# Replacing residues in an antibody Fv against an S4 domain protein

The target is an RNA-binding S4 domain-containing protein from Acholeplasmataceae bacterium.

Target sequence: MKTTINIDTAYIKLGQFLKYARITDDGAAAKRFLAENPVLVDGVPESRRGRKLYPGMEITVADGVYVIGKS

Starting Fv, with VH and VL each numbered sequentially: VH: QVQLQESGAELMKPGASVKLSCKTSGYNFTLFSMEWLKQRPGHGLEWVGEIRPKNGETKYNEKFKGRATFTADTSSNMAYMQLSSLTTEDSAIYYCARVLGSVAKSILYWGQGTSVTVSS VL: DIVMTQSPSSLSVSAGEKVTLSCKSSQSLVNPNHPNLGVAWYQQKPGQAPKLLIYGNSFRFSGVPDRFTGSGSGTDFTLTISSVQAEDLAVYYCQNIYSAVLTFGAGTKLELK

This is the structural model for those sequences.
Amino acid sequence: MKTTINIDTAYIKLGQFLKYARITDDGAAAKRFLAENPVLVDGVPESRRGRKLYPGMEITVADGVYVIGKS
Amino acid sequence: QVQLQESGAELMKPGASVKLSCKTSGYNFTLFSMEWLKQRPGHGLEWVGEIRPKNGETKYNEKFKGRATFTADTSSNMAYMQLSSLTTEDSAIYYCARVLGSVAKSILYWGQGTSVTVSS
Amino acid sequence: DIVMTQSPSSLSVSAGEKVTLSCKSSQSLVNPNHPNLGVAWYQQKPGQAPKLLIYGNSFRFSGVPDRFTGSGSGTDFTLTISSVQAEDLAVYYCQNIYSAVLTFGAGTKLELK
């Protein structure tokens, strides 16, 4: 089951996304999480918390699959 | 510093049941499935199954269905595997393991393994 | 279940040599939604649990030396060690990460002369 995360901006950074999706509590936790847990953006590993995520992109992290949507 | 600490070695008789434990730390236990694997010399690695600690959902390899039971205790970050009706074929090292995620089930972290020996 | 077939079963090489380990799946492992995900590769040294080397066919896990390279897609996958070191003595396993049932190859034992 894919979960849609709607944003009202042009993009959301991966670190902000992890906090917004409640996978991490803050930016320091996001950095540590990405160092220890590969995250896939459109099927490709990403470890940078500054990676920009645009509507239509798919994020695979932990037990979840997420799609960025636009409100 | 994800860690998976498994229980100690078990010496068992045929027909008995054994319950193995896996204590986790260094990550959010409810965010990831826990896999269980069996390794015998000459037989490589076999998947026993998995549990999702978040909701208790389980999947079993058909070879172990009916004999293996997985549980998880999210208050203590513990996963358990019970294996019943033991035979000498169950003598193996058993691993608890955590995968990358639901789409890519690469195993990132492994327990140290629990040796189970079944002999009459 | 998807059968993973590894070859050779064992090999003995000198330090510094290039080795290529083969893993073949009984079915294509191309996921249309995640086309770069099919196999993972593990190293298991004597008396230790396996350690992840490669996931998603070719993505090197953090801390794995760059002499380890994964490649392939579909049904044919390889692990290449460009210059074998003494510490590479181990059994190497490939794993299907595509299907609901996780399956492993029987392993390739690497010995150093």

All structures and binding outcomes here come from computation, and none has been measured.

## 1. VL N33K, F59Y and F61Y

These three replacements give a predicted gain over the starting design. In CDR-L2, VL F61 rests on target P38, whereas Y61 lies against target E36 and hydrogen bonds to its backbone, something phenylalanine's side chain cannot do. VL Y59 keeps the old contact with target P45, and VL position 33 has no consistent partner before or after. The new hydrogen bond is a plausible contributor, though the effects cannot be separated. This variant becomes the parent sequence.

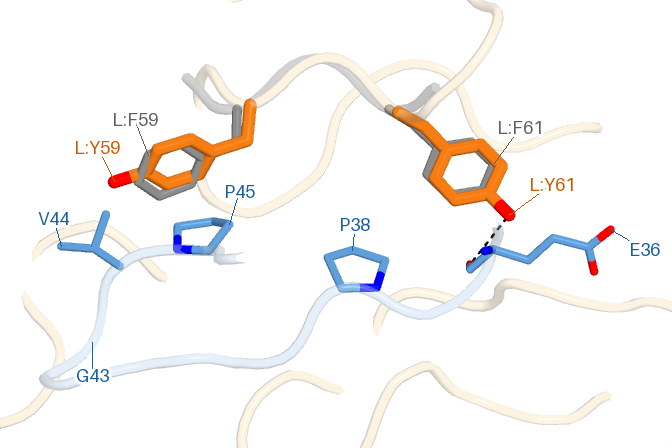
VL F59Y and F61Y near target E36, P38 and P45, with old side chains in gray, new ones in orange and target residues in blue. These views use one predicted model apiece and draw its polar contacts as dashes; the discussion ignores those that don't recur across predictions.

## 2. VL H34Y

Predicted binding is improved. In the parent sequence, this CDR-L1 histidine only grazes target G43 and E58. Tyrosine settles against G43 and hydrogen bonds to E58, probably because its longer side chain can cover the exposed glycine while reaching the carboxylate. Elsewhere, VH L100 gains a backbone hydrogen bond to target N37, and VH V103 meets target L40. VL Y34 is carried forward.

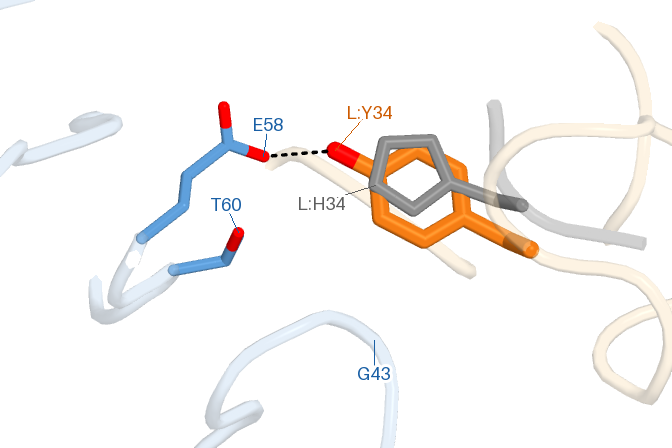
VL H34Y with target G43, E58 and T60.

## 3. VH L108T, VL L37I and VL Y61F

This variant scores far below the parent sequence and is dropped. VH T108 gives up leucine's contact with target N37, and VL I37 no longer reaches target L40. Both new side chains branch close to the backbone, which may limit their reach. Without its hydroxyl, VL F61 loses the bond to the target E36 backbone and only skims E36 and P38. New hydrogen bonds from VH S33 to target D63 apparently do not compensate.

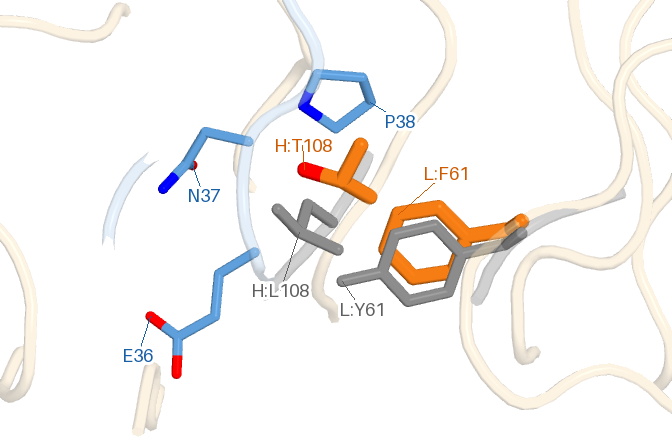
VL Y61F and VH L108T beside target E36, N37 and P38.

## 4. VH F32L

The result is a large predicted loss, so phenylalanine stays. VH F32, in CDR-H1, sits against both F33 and A62 of the target, while leucine retains only A62. Contacts from VH L31, L100 and V103 also disappear. Since this is a lone replacement, it shows that hydrophobic character is not enough here. A broad, flat ring likely fills the space better and may help seat the neighboring loops.

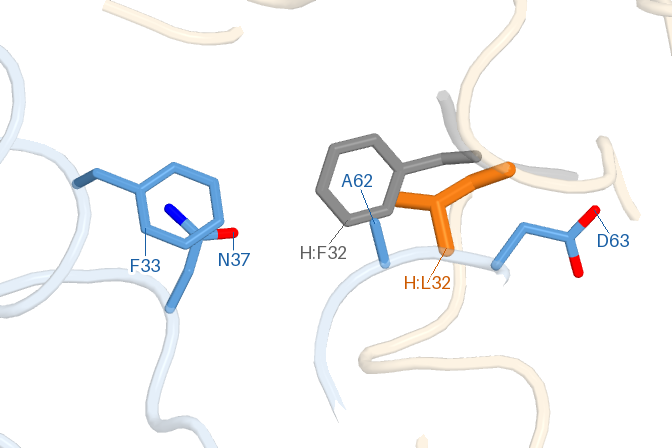
VH F32L with target F33, N37, A62 and D63.

## 5. VL Y59E

Glutamate is predicted to bind far worse and is not kept. It still touches target P45, as tyrosine does, but a flexible, charged side chain is probably a poor substitute for an aromatic face against a proline ring. The cost may also spread to CDR-H3, where VH L100 and L108 lose interactions with target N37 and VH V103 leaves target L40.

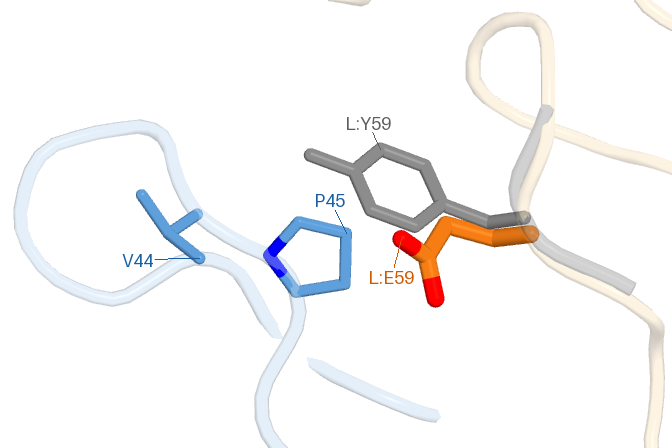
VL Y59E next to target V44 and P45.

## 6. VH S102I

Predicted binding is essentially unchanged, and the parent sequence keeps serine. Both residues lie against target D63 and form a backbone-to-backbone hydrogen bond with target A62. That bond needs no particular side chain, which may explain why this CDR-H3 position accepts the extra bulk without benefiting from it.

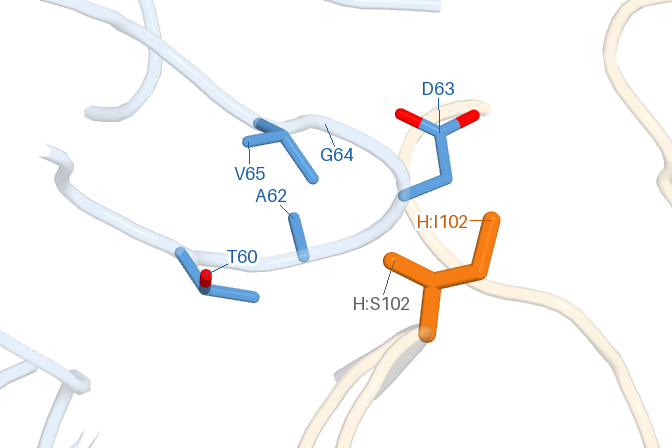
VH S102I alongside target A62, D63 and G64.

## 7. VH L31Q, VH Y109T and VL Y61K

Predicted binding is sharply reduced, and the variant is set aside. VH Q31 preserves leucine's contact with target I23 and its backbone bond to target D63, even adding a hydrogen bond to the I23 backbone. However, the two replaced tyrosines both hydrogen bond to target E36, and neither VH T109 nor VL K61 finds a stable partner. VH S102 also loses its backbone bond to target A62. Releasing E36 is a likely cause, and a nearby lysine does not automatically pair with it.

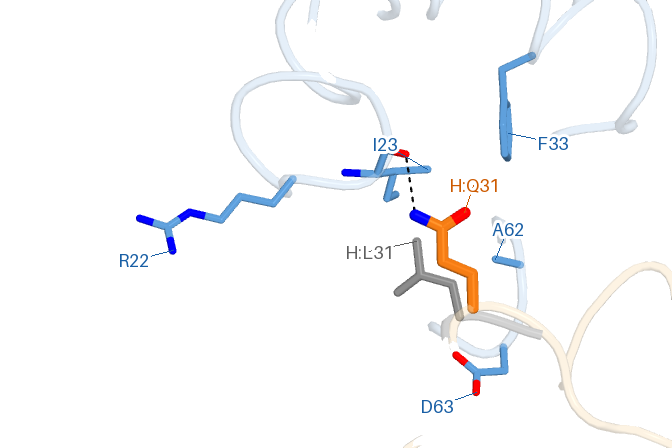
VH L31Q with target I23, A62 and D63.

## 8. VH R52I, VH L100D and VL Y55Q

Together these score well below the parent sequence, which is retained. Isoleucine cannot form the salt bridge that VH R52 makes with target D63. VH L100 covers target N37 and P38, but aspartate hardly reaches P38 and brings a negative charge toward a nonpolar ring. In the framework, VL Y55 spans target P38 and P45, while glutamine keeps only P45. Both the lost charge pair and the uncovered proline could matter.

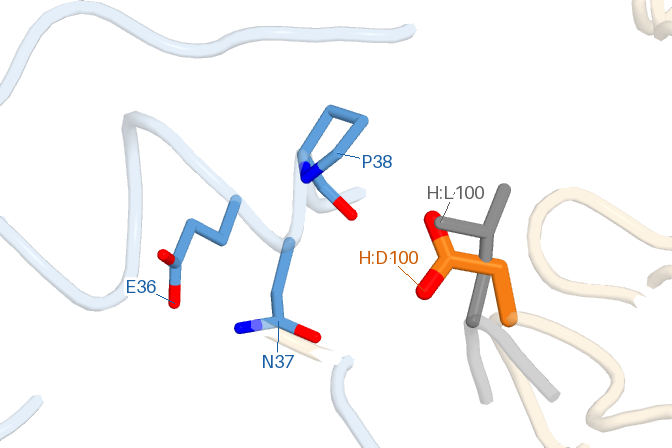
VH L100D near target E36, N37 and P38.

## 9. VH L100V, VH S102A and VL Y34R

This combination brings a predicted loss and is not adopted. The shorter VH V100 holds on to target P38 but loses N37, while VH A102 makes the same contacts as serine. VL R34 forms a salt bridge with target E58, yet gives up tyrosine's contact with target G43. The lost packing, along with a broken bond between VH Y109 and target E36, seems to outweigh the new charge pair.

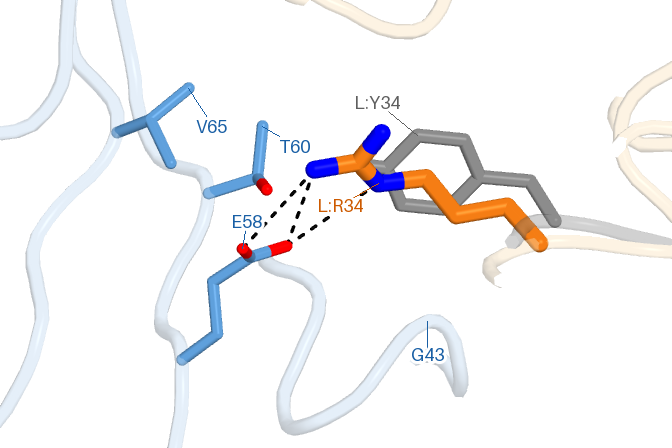
VL Y34R with target G43, E58 and T60.

## 10. VL K33R

The variant scores about level with the parent sequence, so lysine remains. In the current model, VL K33 forms a salt bridge with target E58 while sitting close to the like charge of target K2. Arginine reproduces both the attraction and the potential repulsion, suggesting that the two basic residues are interchangeable here.

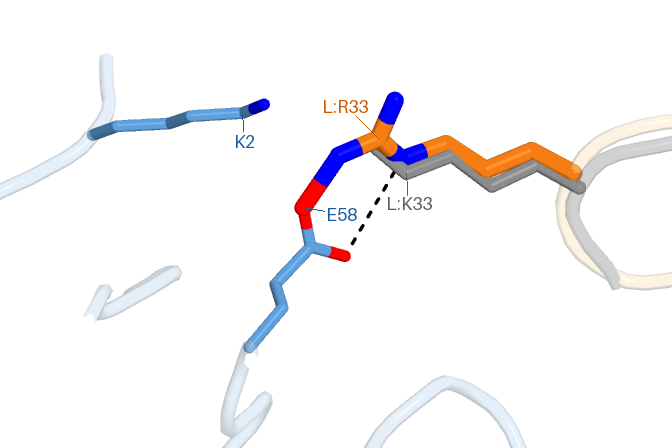
VL K33R with target K2 and E58.

## 11. VH L31I, K54R and G101N

This variant is predicted to bind better. VH I31 keeps the target I23 contact and the backbone bond to target D63, and adds contact with target A62. In CDR-H2, VH K54 has no lasting partner, but arginine joins VH R52 in forming a salt bridge with D63. VH G101 only brushes A62, whereas asparagine lies along target T60, V61 and A62, apparently filling space that glycine leaves empty.

Some VH L100 and L108 interactions with target N37 are lost, and no single replacement can take the credit for the gain. All three enter the parent sequence.

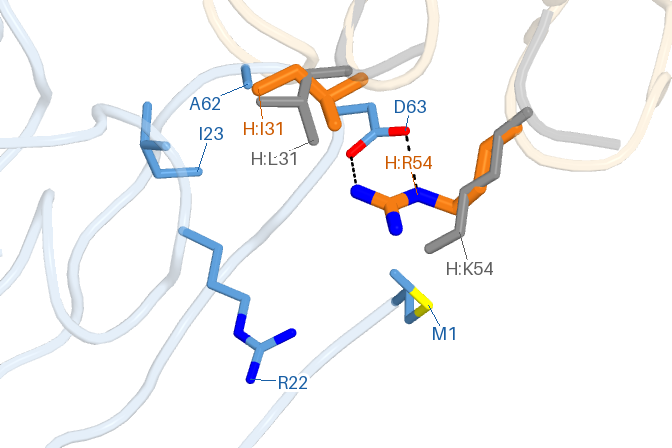
VH L31I and K54R near target I23, A62 and D63.

## 12. VH S102A

Predicted binding holds about steady, and serine is left in place. Alanine maintains the backbone bond to target A62 and the contact with target D63. With isoleucine also tolerated in variant 6, this position appears to work mainly through its backbone, with little need for the serine hydroxyl.

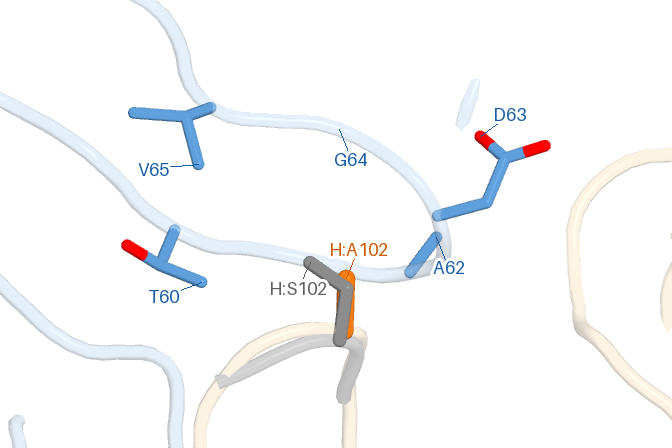
VH S102A beside target A62, D63 and G64.

## 13. VH L100F, VH N101Q and VL Y34D

A steep predicted loss rules this variant out. VH Q101 preserves asparagine's contacts with target T60, V61 and A62, while VH F100 keeps target P38 but loses N37. VL D34 abandons both of tyrosine's partners, target G43 and E58, and the salt bridge from VL K33 to E58 disappears too. Repulsion between the aspartate and E58 is a reasonable suspect, although it is not tested alone.

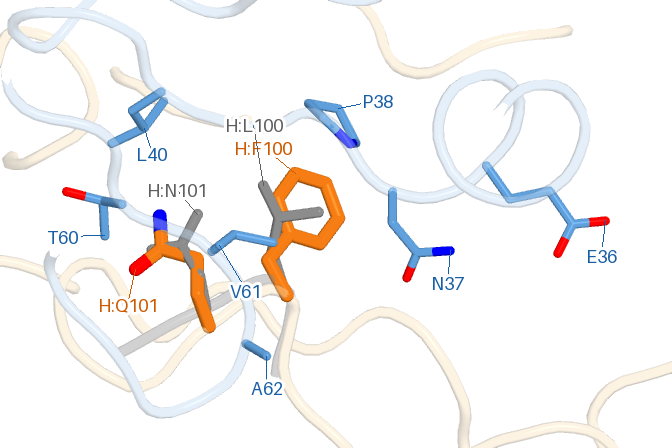
VH N101Q and L100F with target N37, P38, T60, V61 and A62.

## 14. VH N28Y, VH F32Y and VL Y61F

Predicted binding is reduced, leaving the parent sequence as it is. VH N28 scarcely meets target R22, whereas tyrosine rests on target I23 and hydrogen bonds to target D25. On the other hand, VH Y32 keeps target A62 but loses F33. VL F61 still leans on target E36 but cannot bond to its backbone. The new contacts appear insufficient to cover these losses.

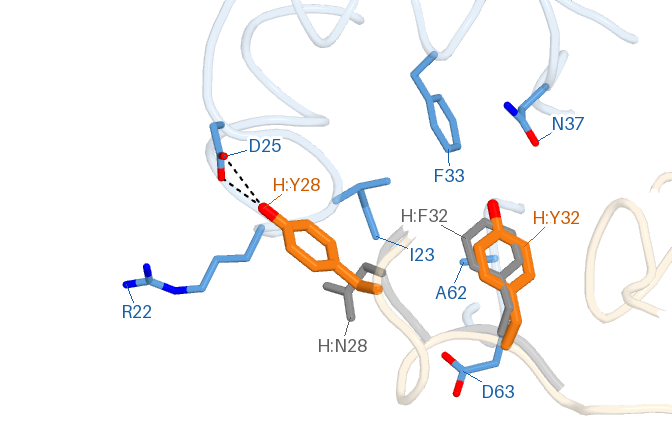
VH F32Y and N28Y near target I23, D25, F33 and A62.

## 15. VH F32Y, VH R54S and VL K33R

There is no appreciable predicted change, and none of the three is taken up. VH Y32 again loses target F33, VH S54 drops the salt bridge to target D63, and VL R33 behaves like lysine. The contacts alone do not explain why this costs so little.

Tyrosine's tolerance here suggests that an aromatic ring at VH 32 matters more than the F33 contact itself, and points toward the other replacements in variant 14. The VH R54 bridge may be dispensable while VH R52 remains.

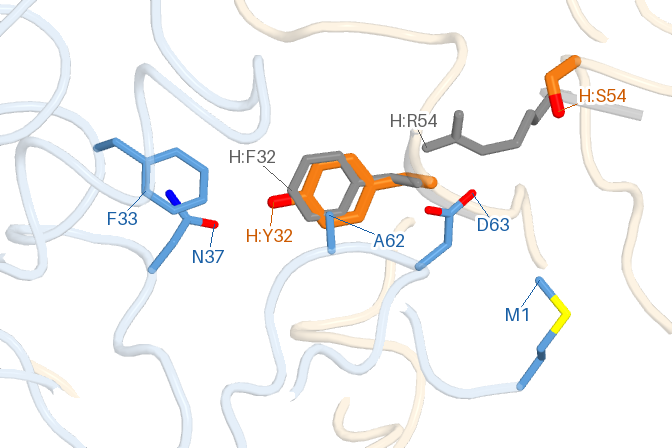
VH F32Y and R54S with target F33, A62 and D63.

## 16. VH I31V, VH L100F and VL Y34H

The variant scores below the parent sequence and is discarded. One carbon shorter, VH V31 keeps target A62 and the backbone bond to D63 but no longer reaches I23. VH F100 again misses target N37. VL H34 only skirts target L40 and G43, with no bond to E58. That replacement reverses the gain of variant 2, so it probably accounts for part of the loss.

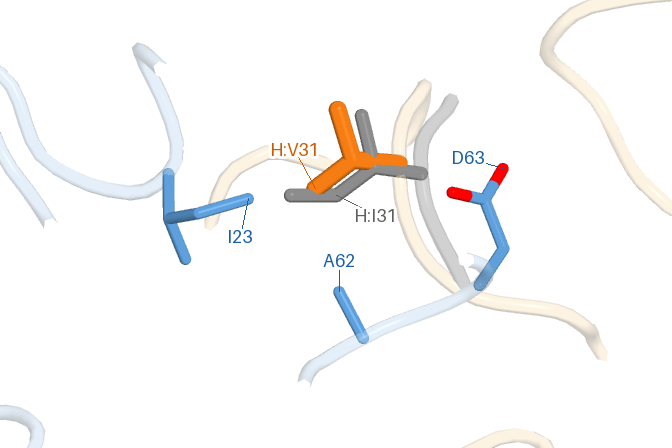
VH I31V with target I23, A62 and D63.

## 17. VH L108Y, VL Y61W and VL S62A

These replacements are predicted to bind much worse and are not retained. VH L108 lightly touches target E36 and N37, and VL S62 lightly touches target A35; neither successor keeps a regular contact. VL W61 lies on target P38, giving up tyrosine's packing and hydrogen bond at E36. VH Y109 also shifts its bond from the E36 side chain to the backbone. The larger rings may disturb the fit around this helix end.

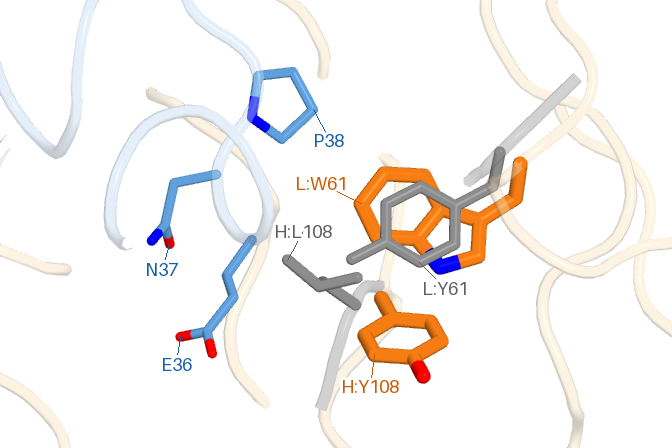
VL Y61W and VH L108Y near target E36, N37 and P38.

## 18. VH F32P, N101S and Y109H

Predicted binding falls substantially, so the parent sequence stands. VH P32 loses target F33 and A62, VH S101 only grazes the target stretch that asparagine covers, and VH H109 fails to hydrogen bond to target E36. VH I31 and R54 lose their bonds to target D63 as well. Proline may distort CDR-H1 in addition to removing the aromatic ring, but all three replacements weaken contacts.

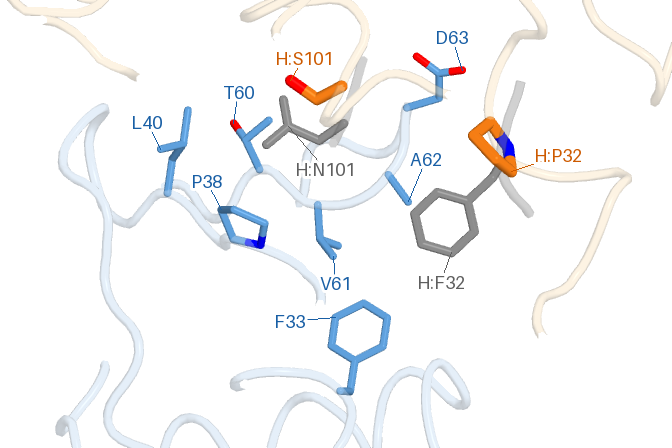
VH N101S and F32P with target F33, T60, V61, A62 and D63.

## The resulting design

Variant 11 is the best overall, scoring far above the starting design with a confidently predicted interface. It carries VH L31I, K54R and G101N, plus VL N33K, H34Y, F59Y and F61Y.

Final sequence: VH: QVQLQESGAELMKPGASVKLSCKTSGYNFTIFSMEWLKQRPGHGLEWVGEIRPRNGETKYNEKFKGRATFTADTSSNMAYMQLSSLTTEDSAIYYCARVLNSVAKSILYWGQGTSVTVSS VL: DIVMTQSPSSLSVSAGEKVTLSCKSSQSLVNPKYPNLGVAWYQQKPGQAPKLLIYGNSYRYSGVPDRFTGSGSGTDFTLTISSVQAEDLAVYYCQNIYSAVLTFGAGTKLELK

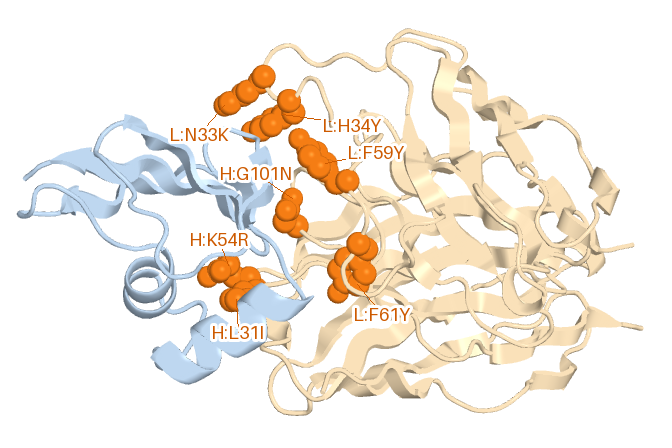
The whole final complex, with the target in pale blue, the binder in pale orange and side chains that differ from the start as orange spheres.

## What this target wants from a binder

The clearest preferences in the predictions, supported by single replacements, are an aromatic ring at VH 32 beside target A62, tyrosine at VL 34 for target G43 and E58, and tyrosine rather than glutamate at VL 59 over target P45.

Combined replacements give less certain guidance. They favor tyrosines at VL 61 and VH 109 to hydrogen bond with target E36, and VH L100 and VL Y55 to cover target P38. Along target T60 to D63, they favor VH I31, a side chain of about asparagine's size at VH 101, and VH R52 as a charge partner. VH 102 accepts serine, alanine or isoleucine, VL 33 takes either basic residue, and VH R54 looks optional.

The predictions argue against placing acidic residues by the target's prolines or E58, shrinking side chains that bridge neighboring target residues, and trading away tyrosines that supply both a packing surface and a hydrogen bond.